# An antibody Fv against the CUB domain of zebrafish adhesion G-protein coupled receptor G6

Target CUB domain: CNVVLTDSQGSFTSPCYPNDYPPSQSCNWTIQAPAGFIVQITFLDFELEEAQGCIYDRVVVKTGTSDAKFCGLTANGLTLNSTGNVMEVFFNSDFSVQKKGFHISYKQV

Starting Fv: VH: QVQLVQSGAEVKKPGASVKVSCKAFGYTFTDSLIHWVRQAPGQGLEWVGWIDGFDADTNYAQKFQGRVTMTRDTSISTAYMELSRLRSDDTAVYYCARQPIGRRYPVIWGQGTMVTVSS VL: DIQMTQSPSSVSASVGDRVTIACRASESIKNHLNWYQQRPGKAPQLLIYAANKLQSGVPSRFSGSGSGTDFTLTINSLQPEDFATYYCQQSDSEPRTFGGGTKLEIK

Computed backbone of the complex, before any changes:
Amino acid sequence: CNVVLTDSQGSFTSPCYPNDYPPSQSCNWTIQAPAGFIVQITFLDFELEEAQGCIYDRVVVKTGTSDAKFCGLTANGLTLNSTGNVMEVFFNSDFSVQKKGFHISYKQV
Amino acid sequence: QVQLVQSGAEVKKPGASVKVSCKAFGYTFTDSLIHWVRQAPGQGLEWVGWIDGFDADTNYAQKFQGRVTMTRDTSISTAYMELSRLRSDDTAVYYCARQPIGRRYPVIWGQGTMVTVSS
Amino acid sequence: DIQMTQSPSSVSASVGDRVTIACRASESIKNHLNWYQQRPGKAPQLLIYAANKLQSGVPSRFSGSGSGTDFTLTINSLQPEDFATYYCQQSDSEPRTFGGGTKLEIK
């Protein structure tokens, strides 16, 4: 689950979504737009194991200048924009406590 | 190939502060927590806290709240623990230990830094 | 805070013996229990994670068992290098807490 996405729009999910994600996952999505465009993502659905600091299961979004981490239910409905033409999304899960995972849409703007 | 290398031993007077460094090699520093754990001479292990290499988020044991500050410098892959208002019972070996994200436990430990607090 | 009670505090044994070390949590920690070995003058080293899973490179004479609140480390057929102090550690919640340690000495 290491993927480069170049379409003008689309979506991706955690492994096995909407069933619980597997333990011990390490996934990366790179969303690449043409020069002069930015990437916008929206969290259509999101549920990970909740923990202070998201230290067990986490999604990290790298926007270029402002990176964010998410777990629990906090990302639902959120929209994030990249500063350049690339956005990276990372997902890690540990060996215990799995949840539904996520469904993220993206578009070039 | 993965290792943590800590700064050298420190001797301090009561009331002073100490800052211990922990330099990481062989992994992506921002994909891990660094835990700090201390051990007084002849005693067991005591958790001080952790810092997230990604965003410098921290969690400190209540005993150390207000006296400990953990920081990191991602450009040199180094974590720091500063303990202030030192007392003689802070005399201990201070270890840093790496917990990769996706694990629930520290895997690799630094060699330890002896901090001696005496008048 | 989850208190970890480790017993015995020390044990004397001979090479070839079987030794059992107990660790009890004050509330359920599921299988989030780790065991560390600390040789004199050295940093701790991970032996067992998730209650019963052997860390890479650890000899099979070490085993872990238990869940919930009661956990056991067993060392079969002790070797000279096994004389060390052993700590259990819970990683279910912060603050992370350790048992008091069990010093394993030559009889």

The site combined a strand surface, bearing target R58, V60 and K69, with loops presenting hydrophobic I55, Y56 and F95 and acidic E49 and D94. In the starting design, CDR-H2 faced the basic residues, heavy L33 and W50 lay against target I55, and CDR-H3 and the light chain gathered around target F95.

All structures were predicted, and every change in binding was computed from them rather than measured. Numbering is sequential along each chain, and antibody residues are labelled heavy or light. Each trial modified the reference, meaning the best design up to that point.

## CDR-L1 and the CDR-H2 surface

In trial 1, with light N31M, the antibody was predicted to bind about as tightly as before. The CDR-L1 asparagine had only grazed target F95, whereas methionine rested against target F95 and S96. The extra contact brought no clear benefit and was not kept.

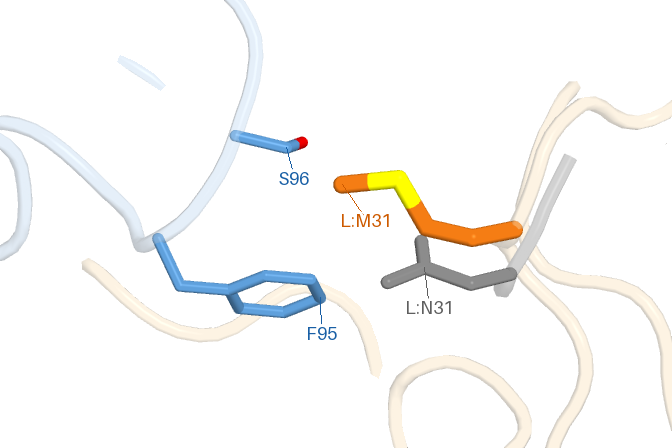
Light N31M beside target F95 and S96, with the old side chain gray, the new one orange and target residues blue. Each close-up shows one of several predicted models, with close polar atoms joined by dashes; a bond that most other predictions lack is treated as absent in the text.

In trial 2, heavy N59D left modelled binding about where it was. This CDR-H2 position gave up its hydrogen bond to target Q52, which suggested that the bond contributed little. The reference stood.

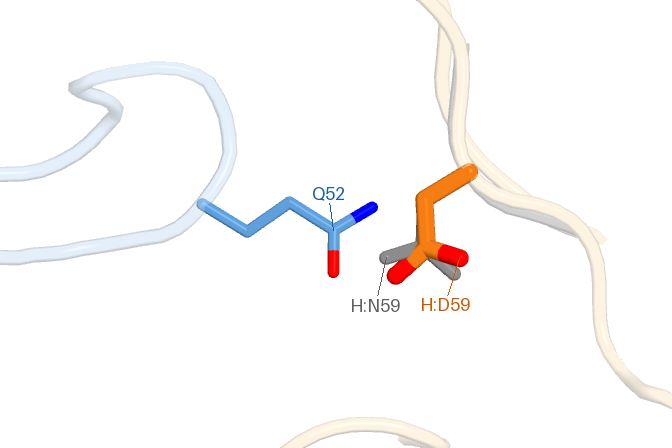
Heavy N59D with target Q52.

With heavy D52E/light R96T applied in trial 3, predicted binding was reduced. The longer acid kept its salt bridges to target R58 and K69, while threonine lost the arginine's faint contact with target I55 and Y56. Heavy F54, N59 and I101 also lost contacts with target A68, Q52 and I55, respectively. Fitting the glutamate may have displaced its neighbours, but neither substitution was tried alone, and both were dropped.

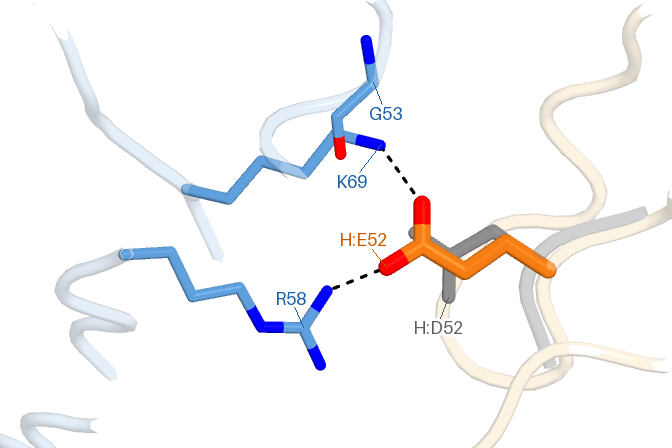
Heavy D52E among target G53, R58 and K69.

Per the model, heavy F54I in trial 4 probably left recognition intact. The phenylalanine had spanned target V60, D67, A68 and K69; isoleucine reached only the first two. A smaller hydrophobe seemed sufficient on these strands, though phenylalanine stayed.

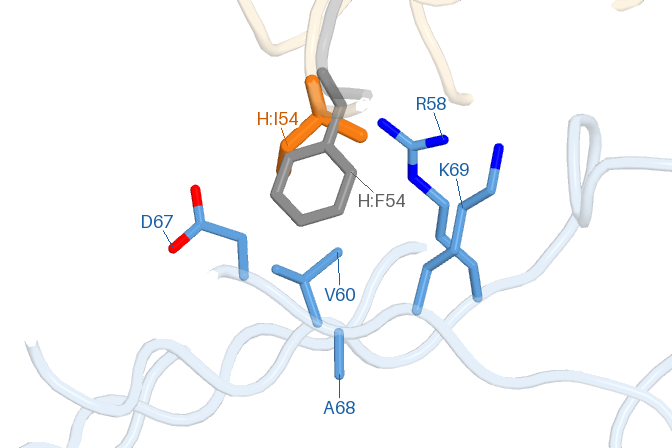
Heavy F54I with target R58, V60, D67, A68 and K69.

## The heavy chain at target I55 and K69

With heavy L33I in trial 5, the antibody was predicted to bind more tightly, and this became the reference. Both isomers sat against target I55 from CDR-H1. The gains lay elsewhere: heavy W50 met target Q52, heavy Q99 hydrogen-bonded to the backbone of target I55, and light R96 hydrogen-bonded to target Y56. Branching closer to the backbone may have let the surrounding residues settle better.

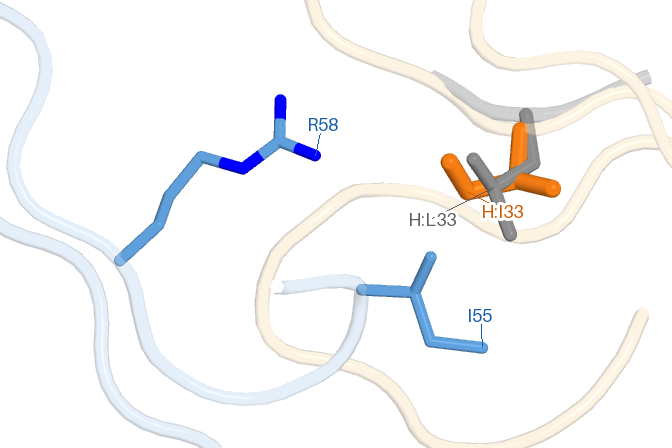
Heavy L33I beside target I55 and R58.

Heavy D55E, placed in the new reference in trial 6, shifted computed binding very unfavorably and was discarded. The CDR-H2 glutamate still touched target K69 but no longer formed the salt bridge. Heavy D57 and T58 picked up contacts with target G53 and Q52, while light S91 lost its backbone hydrogen bond to target Y56. Since the charge was unchanged, the acid's length presumably mattered.

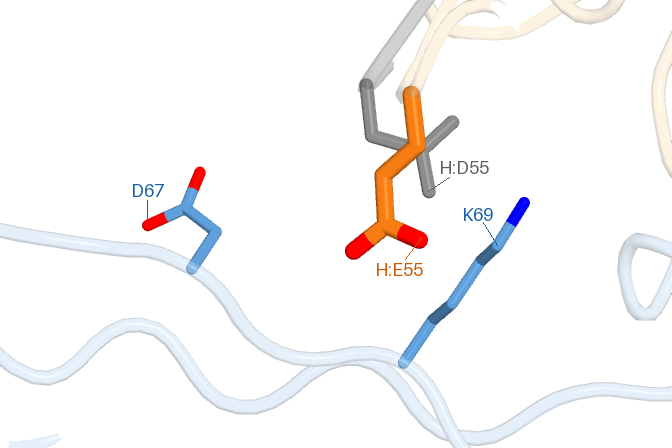
Heavy D55E with target D67 and K69.

## Around target Y56

With light D92L applied in trial 7, expected binding was reduced. Like the aspartate, leucine at this CDR-L3 position only brushed target Y56. Neighbouring light S91, however, lost its backbone hydrogen bond to that tyrosine, and a new one from heavy T58 to target Q52 apparently did not compensate.

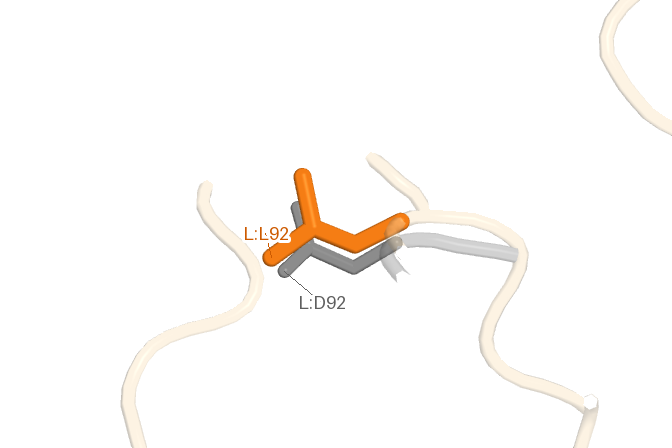
Light D92L, with no target residue near enough to draw.

In trial 8, the model indicated that light D92M probably impaired recognition too. Contact with target Y56 remained marginal, but heavy W50 came away from target Q52, and light H32 lost its hydrogen bond to target S96. With both hydrophobes unfavorable, the aspartate stayed; it may have supported the interface indirectly through the loop's conformation.

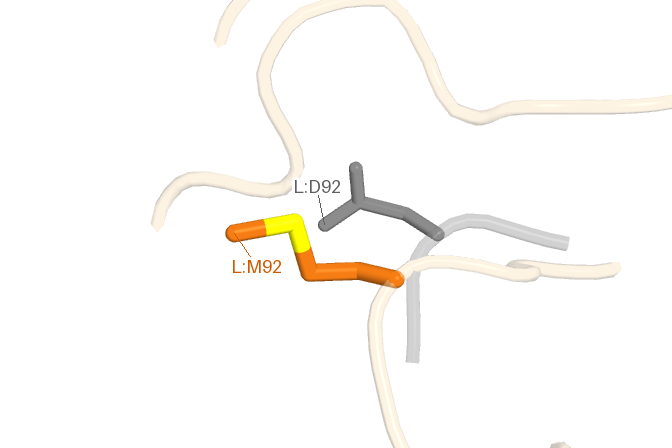
Light D92M, with no target residue within drawing range.

With heavy W50D/R103Y in trial 9, the antibody was predicted to bind far less tightly, and the pair was rejected. The CDR-H2 tryptophan had covered target Q52 and I55, whereas aspartate made no lasting contact. In CDR-H3, tyrosine skimmed target I55, Y56 and D94 much as arginine had. Loss of the large aromatic surface was the likelier cause, although it was not isolated.

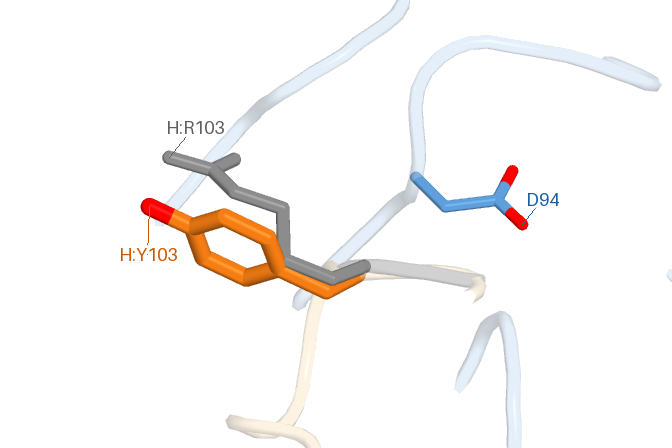
Heavy R103Y near target D94.

In trial 10, heavy R104Y shifted modelled binding unfavorably and was not kept. This CDR-H3 arginine had formed salt bridges with target E49 and D94 and a hydrogen bond to target S96. Tyrosine lay against target Y56, D94 and F95 but supplied none of those polar bonds, so packing alone seemed a poor replacement for positive charge.

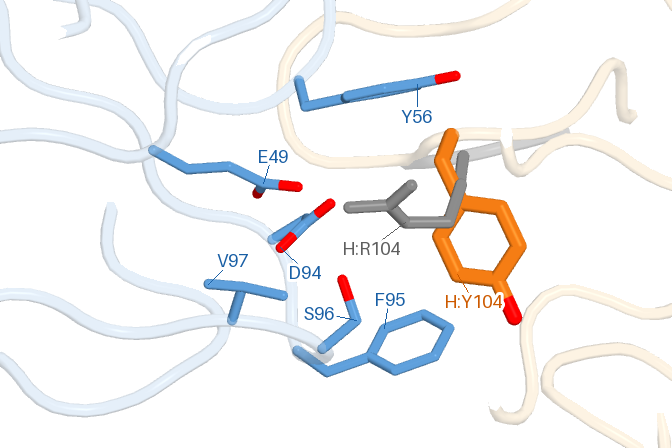
Heavy R104Y among target E49, Y56, D94, F95 and S96.

## The rim of the interface

With heavy A56G applied in trial 11, predicted binding was maintained. Neither residue made steady contact with the target from CDR-H2, so the methyl group appeared dispensable. The reference was unchanged.

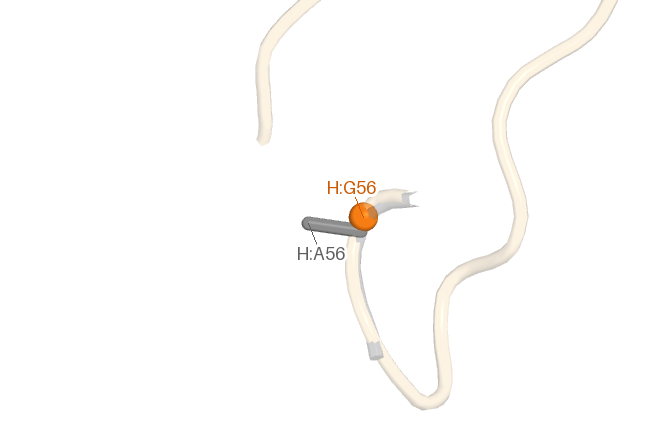
Heavy A56G, with no target residue close enough to show.

Per the model, light N31H in trial 12 probably left recognition intact. Histidine turned a glancing contact with target F95 into fuller packing, but, as with methionine, there was no evident gain and asparagine stayed.

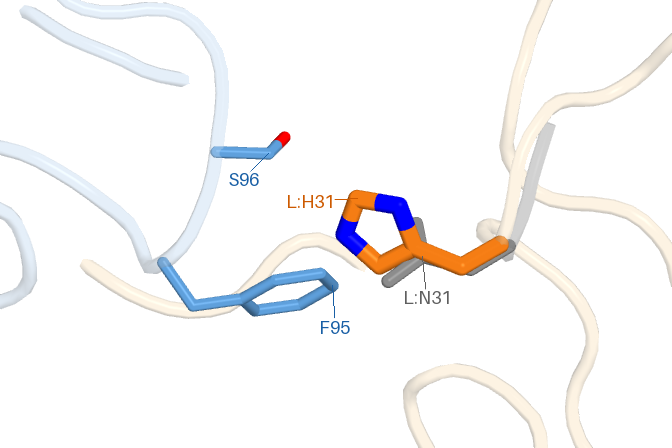
Light N31H beside target F95 and S96.

With heavy P106L/light E94T in trial 13, the antibody was expected to bind less tightly, and neither was retained. Heavy position 106 had no stable target contact before or after, and threonine lost the glutamate's slight contact with target I55 and Y56. Heavy G102 even gained a backbone hydrogen bond with target Y56. These contacts did not readily explain the decline.

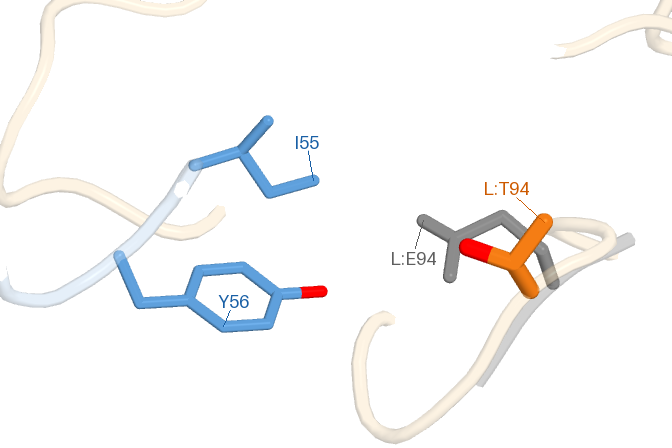
Light E94T with target I55 and Y56.

In trial 14, heavy R103Y/light S93G shifted computed binding favorably, and both joined heavy L33I in the reference. Tyrosine, like arginine, only skimmed target I55, Y56 and D94, light position 93 still made no steady contact, and heavy N59 lost its hydrogen bond to target Q52. Direct contacts did not account for the gain. A change in loop conformation was possible, but neither substitution could be credited alone.

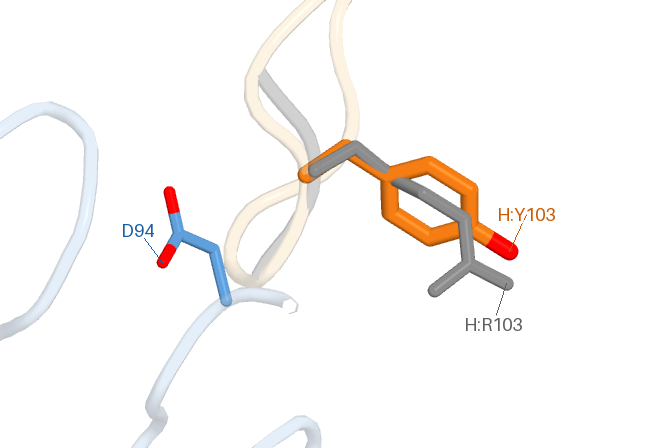
Heavy R103Y alongside target D94.

## Where CDR-H3 and CDR-L3 met the target

With heavy I101S applied in trial 15, predicted binding was reduced, so isoleucine stayed. It had packed against target R58 and N92, while serine offered only a hydrogen bond to the latter. That bond apparently could not replace nonpolar bulk against the strands.

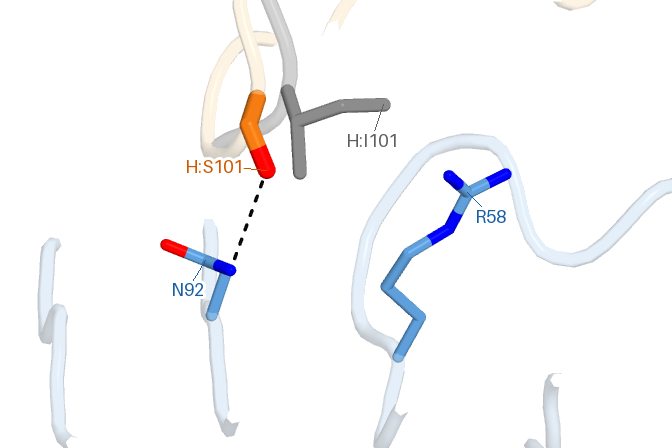
Heavy I101S with target R58 and N92.

According to the model, light R96S in trial 16 probably enhanced recognition, and it entered the reference. The arginine's hydrogen bond to target Y56 disappeared, serine made no steady contact, and heavy N59 stopped packing against target Q52. These losses did not explain the gain, though removing a bulky charge may have eased crowding or a desolvation cost.

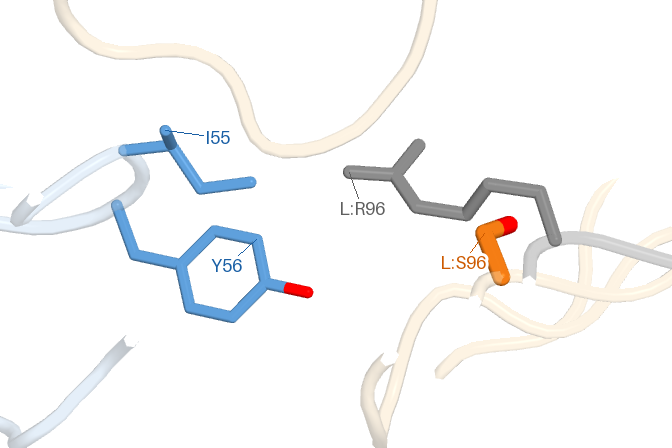
Light R96S near target I55 and Y56.

With heavy I101L in trial 17, the antibody was predicted to bind about as tightly, and the reference stood. Leucine preserved the packing against target R58 and N92, although heavy R104 lost its packing against target D94. Taken with the serine result, this suggested that aliphatic bulk mattered more than branching here.

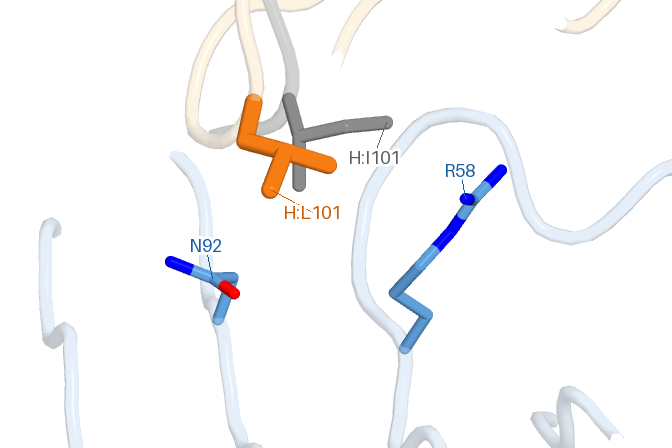
Heavy I101L beside target R58 and N92.

## The whole interface

The best design carried heavy L33I/R103Y and light S93G/R96S. Its interface was modelled with confidence, and its predicted binding was far better than that of the start.

Final Fv: VH: QVQLVQSGAEVKKPGASVKVSCKAFGYTFTDSIIHWVRQAPGQGLEWVGWIDGFDADTNYAQKFQGRVTMTRDTSISTAYMELSRLRSDDTAVYYCARQPIGYRYPVIWGQGTMVTVSS VL: DIQMTQSPSSVSASVGDRVTIACRASESIKNHLNWYQQRPGKAPQLLIYAANKLQSGVPSRFSGSGSGTDFTLTINSLQPEDFATYYCQQSDGEPSTFGGGTKLEIK

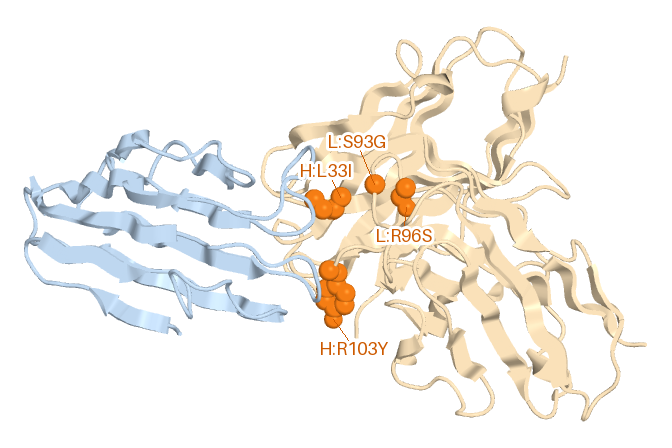
The final complex, with the target pale blue, the antibody pale orange and side chains that differ from the start as orange spheres.

The predictions favored a binder that matched both charged patches: aspartates at heavy 52, 55 and 57 facing the patch of target R58 and K69, and arginine at heavy 104 facing target E49 and D94. They also favored isoleucine at heavy 33 and tryptophan at heavy 50 over target I55, a hydrophobe at heavy 54, and isoleucine or leucine at heavy 101. Heavy Y105 and light H32 and A50 surrounded target F95, though they were never varied. Beyond the firm contacts, the model preferred serine at light 96, and tyrosine at heavy 103 together with glycine at light 93.

The changes to avoid, by these predictions, were lengthening the acid at heavy 55, trading the charge at heavy 104 for an aromatic ring, shrinking heavy 101 to a polar residue and making light 92 hydrophobic. Paired substitutions also argued, less directly, against lengthening heavy D52, replacing heavy W50 with a small acid, or combining heavy P106L with light E94T.